# Reading a nanobody interface with an OB-fold protein

The starting nanobody lies across the strands and adjoining loops of its target, an OB-fold nucleic acid binding domain-containing protein from Flavobacteriaceae. All structures and binding effects described here are computed, not measured.

Target: MEAKPEVYLNAETLISHFKNKDENFLEAEKIVSIEGTIKEINSLNNRMTILLEGGVDESACVICDMQTDQTKGLKKFKPKDTIRLKGVFKGFLKDAIFLNCVISQRKINE

Starting nanobody: DVQLVESGGGLVQPGGSLRLSCAASESLSDINNLAWYRQGPGEQRELVAVIIGERITSYADSVKGRFTISRDNAKNMVYLLMSNLRPEDTAVYYCNRLGGGPWGQGTQVTVSS

Computed backbone of the complex, before any changes:
Amino acid sequence: MEAKPEVYLNAETLISHFKNKDENFLEAEKIVSIEGTIKEINSLNNRMTILLEGGVDESACVICDMQTDQTKGLKKFKPKDTIRLKGVFKGFLKDAIFLNCVISQRKINE
Amino acid sequence: DVQLVESGGGLVQPGGSLRLSCAASESLSDINNLAWYRQGPGEQRELVAVIIGERITSYADSVKGRFTISRDNAKNMVYLLMSNLRPEDTAVYYCNRLGGGPWGQGTQVTVSS
Repeated sequence: MEAKPEVYLNAETLISHFKNKDENFLEAEKIVSIEGTIKEINSLNNRMTILLEGGVDESACVICDMQTDQTKGLKKFKPKDTIRLKGVFKGFLKDAIFLNCVISQRKINE
Repeated sequence: DVQLVESGGGLVQPGGSLRLSCAASESLSDINNLAWYRQGPGEQRELVAVIIGERITSYADSVKGRFTISRDNAKNMVYLLMSNLRPEDTAVYYCNRLGGGPWGQGTQVTVSS
């Protein structure tokens, strides 16, 4: 995924806006750079899904479906690590959903 | 593209249950995200449930606590278990990938007394 992000957010900000019913905060299909604390890492057949925490005592999270070529780069991450991802926002149900996610190449200034 | 064929719809009374099935033309083990959508008469298709990986699920508020999405990769099946059905759940139900390929014909669910 080589497209430039249209929006830069952290996971807690995104979840807070949708929980406060600001449904126009982010439109579906936007390319977003999203940063957050890893709540959970799941894998299926070398395909990984990253859940980012939505905040303290918040059950809603950011679900990130990773592109298959990202599996090797994700092996060094674990729950409670901070990560920045780039992906396509698909909508908010109970959680925010991103597809086609890749690791952003930096954690340099955060 | 994977073809997905929906089945299991029908006429049910309010409070009833149905299980929808979705048969895949290709192995589901290569497909990480799957979803159920619905489209009521004169409405746009809306996302109601998603499963990502084996067990990560999310639901629209209108169906939360009543609907359960699941998958069986060995059988190449996706399911939607619907309980405590209401008239507003009346729609054609579709399964697909999020951001996915062609739509199937769907399966009609009608909740009426």

Numbering runs sequentially along each chain, not by an antibody scheme. In the binder's CDR1 loop, Asn32 and Asn33 hydrogen-bond to target Asp65. CDR2 reaches from the strands to the target's Leu93–Asp95 loop, and CDR3 meets target Leu99. Each mutant changes the parent, meaning the best nanobody so far.

## Gly53Lys

Problem: What does Gly53Lys do in CDR2?

Solution: Computed binding goes down. Glycine only grazes target Leu44, and the mutant cannot be placed reliably. Lysine may need more room or restrict the backbone.

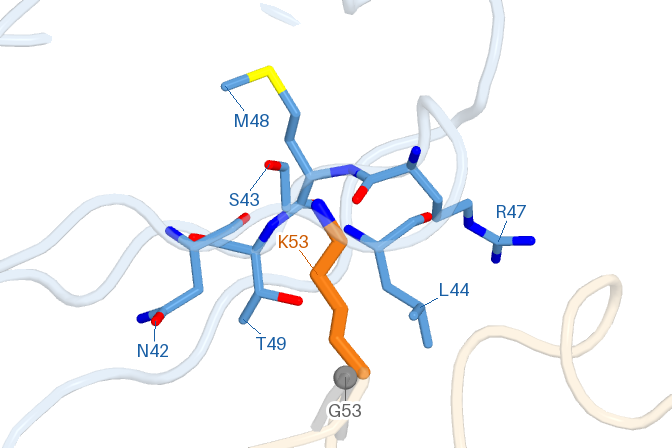
Gly53Lys overlaid on the parent's pose, with the old residue gray, the new orange, and target residues, including Leu44, blue. Dashes in these pictures mark polar contacts in a single prediction; the discussion ignores those that don't recur across predictions.

## Ile52Tyr

Problem: How does Ile52Tyr, also in CDR2, fare?

Solution: It is predicted to weaken binding. Isoleucine rests against target Thr49 and Asp65, whereas the mutant's placement is uncertain. A hydroxyl-tipped ring may fit poorly here.

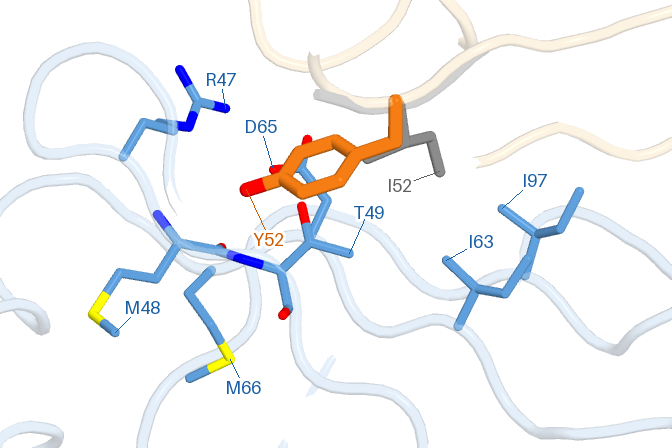
Ile52Tyr on the parent's pose, near target Thr49 and Asp65.

## Ser58Val

Problem: What follows from Ser58Val in CDR2?

Solution: The mutant is inferior by the score and has no dependable pose. Serine hydrogen-bonds to target Asp95 and the Lys94–Asp95 backbone, so losing its hydroxyl probably matters.

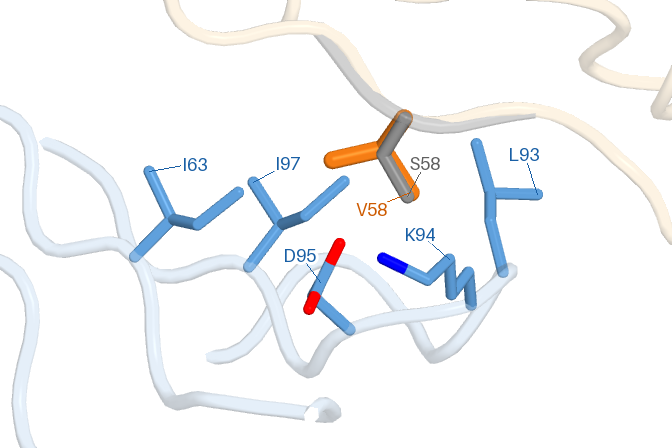
Ser58Val on the parent's pose, near target Leu93, Lys94 and Asp95.

## Leu98Ile

Problem: Does Leu98Ile in CDR3 make a difference?

Solution: Computed binding goes up, and this mutant becomes the parent. Isoleucine keeps leucine's contact with target Leu99 and adds Lys90, although binder Ile56 leaves target Thr49. Branching nearer the backbone may suit this patch, where lysine's hydrocarbon stem offers a packing surface.

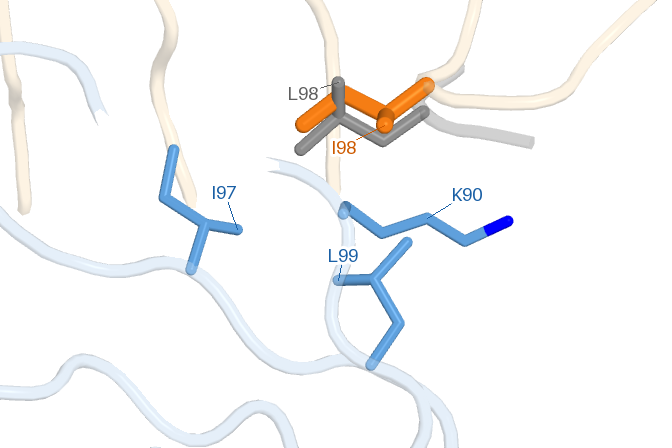
Leu98Ile beside target Lys90, Ile97 and Leu99.

## Ser58Met

Problem: What does the flexible side chain of Ser58Met bring?

Solution: Computed binding goes down, and no reliable pose emerges. Methionine is longer than serine and cannot reproduce its hydroxyl's bonding to target Asp95, a likely cause.

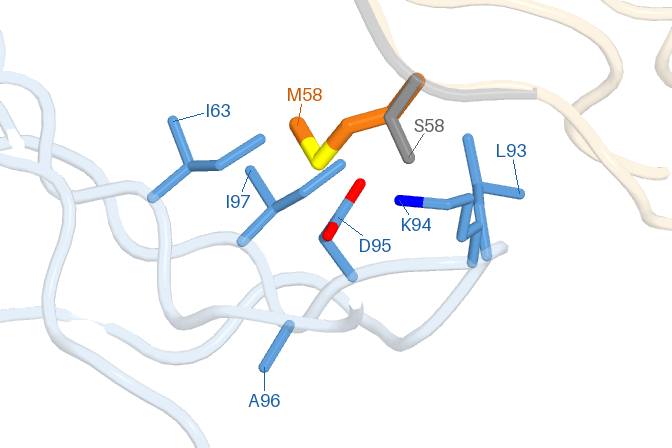
Ser58Met on the parent's pose, near target Leu93 and Asp95.

## Ile52His

Problem: How does Ile52His compare with the parent?

Solution: It is far inferior by the score. Isoleucine's packing against target Thr49 and Asp65 gives way to an uncertain placement, perhaps because a polar ring is costly to bury here.

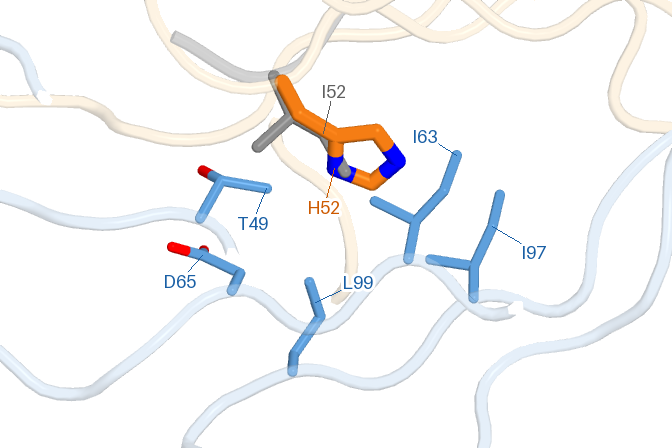
Ile52His on the parent's pose, near target Thr49, Ile63 and Asp65.

## Gly99His

Problem: What happens with Gly99His in CDR3?

Solution: Computed binding is about level, so the parent stays. Glycine brushes target Lys90, and histidine finds no lasting partner.

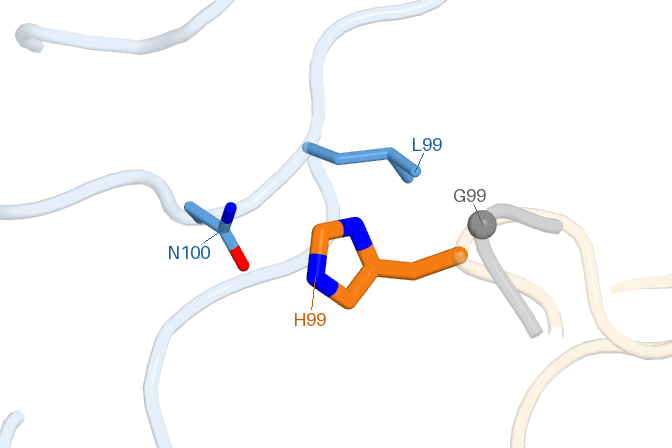
Gly99His near target Leu99 and Asn100, with the parent overlaid on the mutant's pose.

## Ile52Leu

Problem: Does moving a branch with Ile52Leu matter?

Solution: The two are comparable by the score, and isoleucine stays. Leucine keeps target Asp65 and trades Thr49 for Ile63, while binder Ile56 regains target Thr49. Similar hydrophobic bulk seems to give equivalent packing.

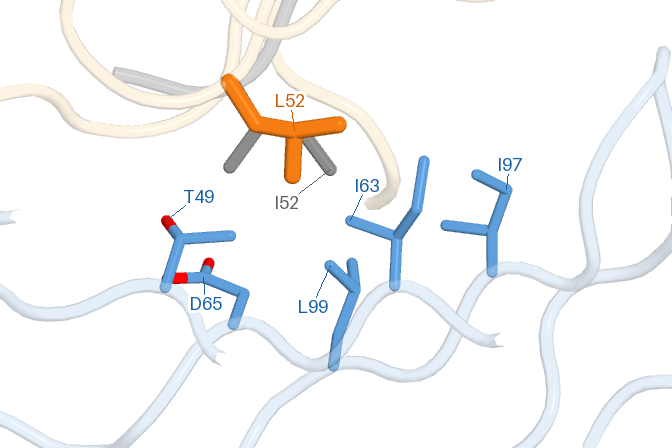
Ile52Leu beside target Thr49, Ile63 and Asp65.

## Ser58Phe

Problem: What is the effect of Ser58Phe?

Solution: Computed binding goes down sharply, with no trustworthy pose. The ring probably crowds the loop where serine hydrogen-bonds to target Asp95.

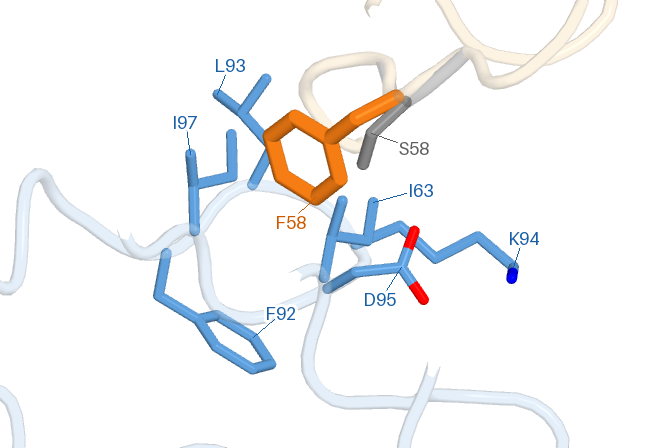
Ser58Phe on the parent's pose, near target Phe92 through Asp95.

## Glu54Tyr

Problem: Glu54Tyr removes a CDR2 charge. What results?

Solution: Predicted binding hardly moves, and glutamate stays. Both side chains lie against target Leu44, suggesting that this contact does not depend on charge.

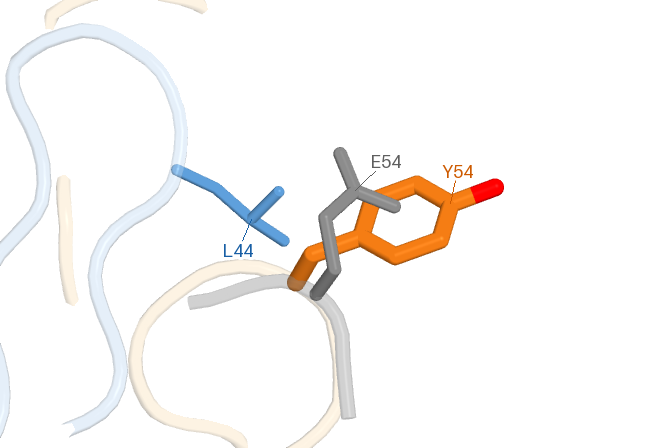
Glu54Tyr beside target Leu44.

## Thr57Tyr

Problem: How does CDR2 respond to Thr57Tyr?

Solution: The change is predicted to weaken binding greatly. Threonine only skims target Asp95 and the mutant's pose is unresolved, so the contacts do not explain the loss.

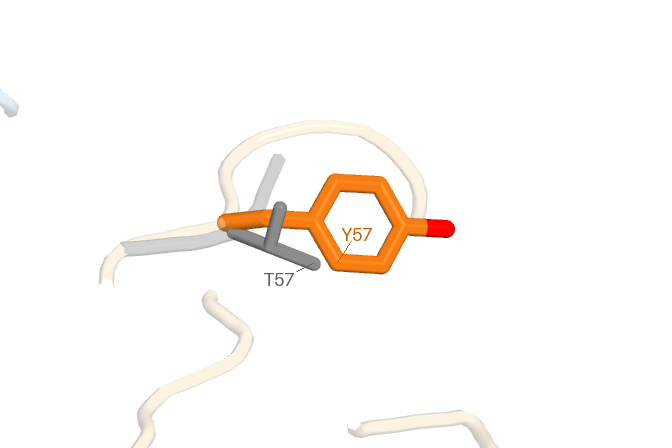
Thr57Tyr on the parent's pose, with no target residue close enough to draw.

## Tyr59Arg

Problem: What comes of Tyr59Arg in CDR2?

Solution: The mutant is superior by the score and becomes the parent. Both residues form a backbone-to-backbone hydrogen bond with target Lys94, and binder Ile56 now regains target Thr49. Arginine adds no contact itself, so the reason is unclear.

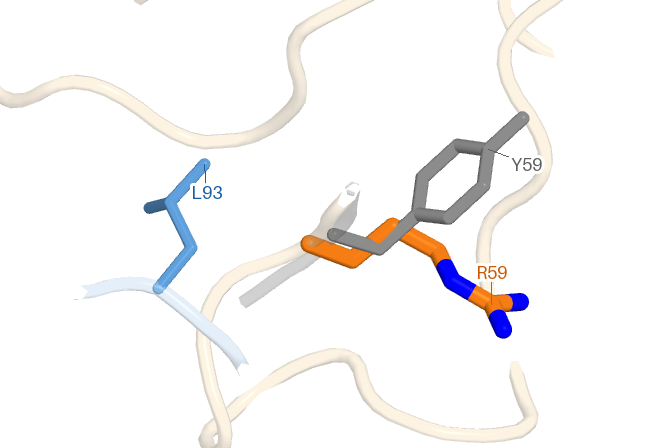
Tyr59Arg near target Leu93.

## Ile52Phe

Problem: How does this parent take Ile52Phe?

Solution: Computed binding goes up greatly, and the change is kept. In this parent isoleucine meets target Ile63 and Asp65; phenylalanine also reaches Thr49 and Ile97. Binder Asn32 gains a hydrogen bond to target Thr49 and packing against Asp65. Binder Ile98 reaches target Ile97, while binder Ile56 loses target Thr49.

A nonpolar ring seems to fill this partly hydrophobic site. Tyrosine and histidine, tried in earlier parents, carry polar atoms that may offset that benefit.

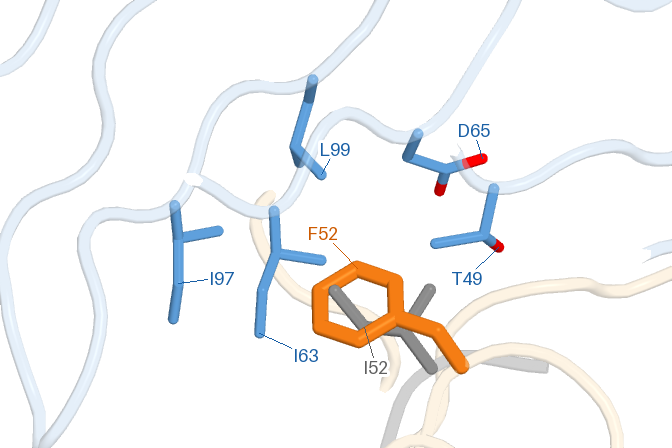
Ile52Phe among target Thr49, Ile63, Asp65 and Ile97.

## Phe52Leu

Problem: What happens when Phe52Leu follows?

Solution: The mutant is far inferior by the score. Leucine keeps target Ile63 and Asp65 but loses Thr49 and Ile97. Binder Ser29 and Asn32 lose hydrogen bonds to target Asn45 and Thr49, respectively, though binder Arg55 gains one to target Asn42. The ring may therefore help seat CDR1 too.

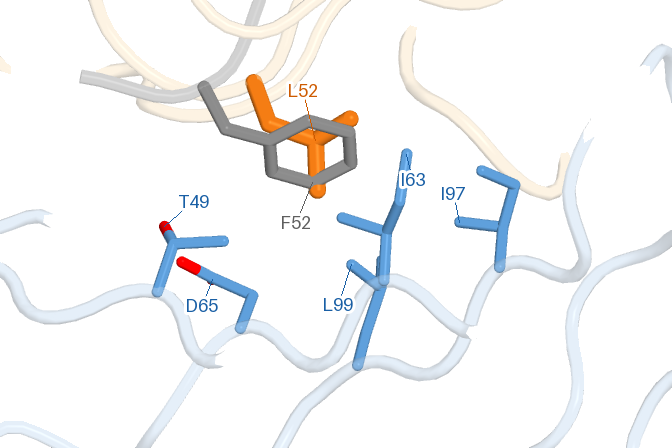
Phe52Leu among target Thr49, Ile63, Asp65 and Ile97.

## Ile56Ser

Problem: What does Ile56Ser do in CDR2?

Solution: Computed binding goes down steeply. Isoleucine nestles against target Asn42, Leu51 and Ile63, while serine only hydrogen-bonds to Asn42. That bond apparently cannot repay the lost hydrophobic packing.

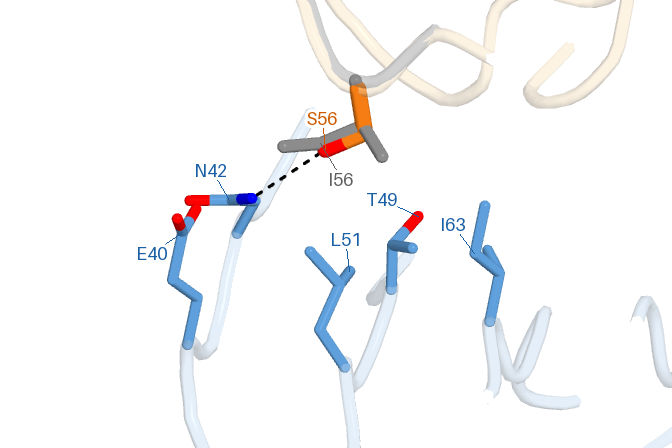
Ile56Ser beside target Asn42, Leu51 and Ile63.

## Ser58Met with Phe52 and Arg59

Problem: How does Ser58Met fare in the current parent?

Solution: It is predicted to weaken binding greatly, and its placement is again uncertain. Serine's hydrogen bonds to target Lys94 and Asp95 seem to matter despite the gains elsewhere.

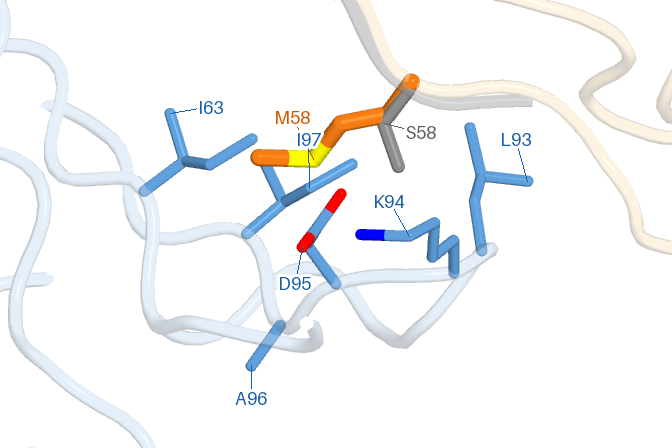
Ser58Met on the parent's pose, near target Lys94 and Asp95.

## Ser58Asp

Problem: What about the small, polar change Ser58Asp?

Solution: Computed binding goes far down. Aspartate still hydrogen-bonds to the backbone of target Lys94 and Asp95, but brings its negative charge close to Asp95's own. Binder Arg59 also loses its backbone bond to target Lys94. Repulsion is a plausible cause.

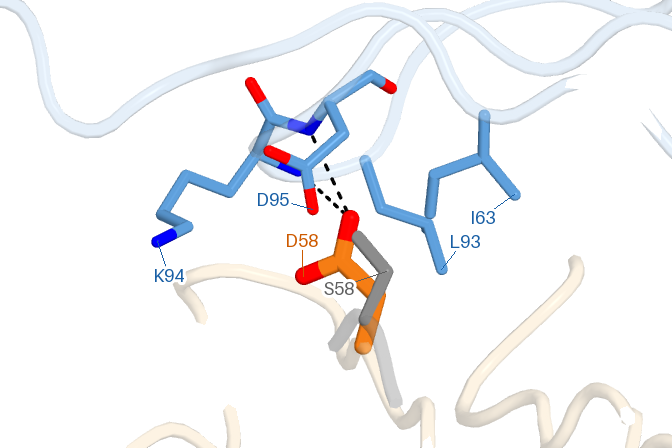
Ser58Asp beside target Leu93, Lys94 and Asp95.

## Asp30Asn

Problem: Does Asp30Asn in CDR1 shift the prediction?

Solution: Computed binding is essentially unchanged, so aspartate stays. It lightly touches target Asn45 and Arg47, and asparagine adds only a glancing contact with Asn46, as might be expected at an interface's rim.

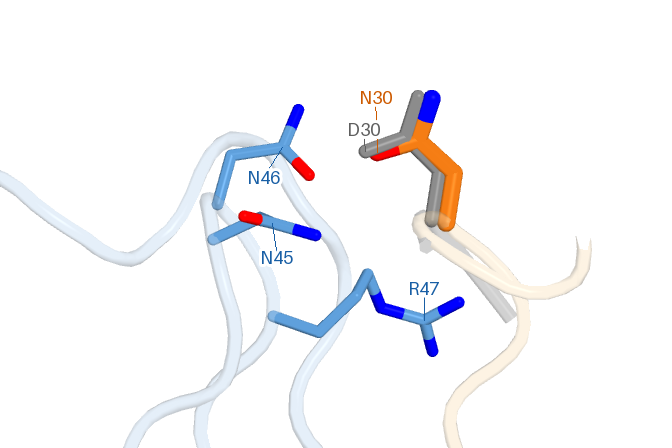
Asp30Asn near target Asn45, Asn46 and Arg47.

## Ser58Tyr

Problem: Ser58Tyr puts the hydroxyl on a ring. What results?

Solution: The mutant is far inferior by the score and cannot be positioned with confidence. Its hydroxyl probably lies too far out to replace serine's bonds to target Lys94 and Asp95.

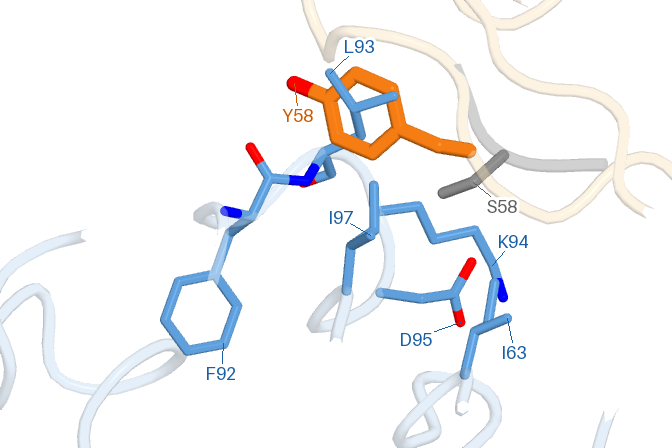
Ser58Tyr on the parent's pose, near target Phe92 through Asp95.

## What the target wants

The best design carries Leu98Ile, Tyr59Arg and Ile52Phe. Its computed binding is far above the starting design's, and its interface is modelled with confidence.

Final nanobody: DVQLVESGGGLVQPGGSLRLSCAASESLSDINNLAWYRQGPGEQRELVAVIFGERITSRADSVKGRFTISRDNAKNMVYLLMSNLRPEDTAVYYCNRIGGGPWGQGTQVTVSS

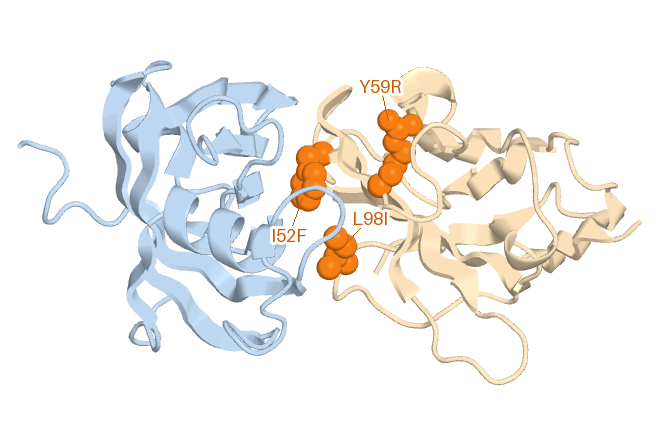
The final complex, with the target pale blue, the binder pale orange and the changed side chains as orange spheres.

The predictions favor hydrophobic packing on the target's strands: a nonpolar ring at binder position 52 against target Thr49, Ile63, Asp65 and Ile97, isoleucine at 56 against target Leu51 and Ile63, and isoleucine at 98 against target Lys90, Ile97 and Leu99. Around these lie hydrogen bonds, from binder Asn32 and Asn33 to target Asp65, and from the small, neutral Ser58 and the Arg59 backbone to the target's Lys94–Asp95 loop.

Binder positions 30, 54 and 99 tolerate the changes tried. The predictions argue against polar rings at 52, lysine at 53, serine at 56, tyrosine at 57, and nonpolar, bulky or acidic replacements for Ser58.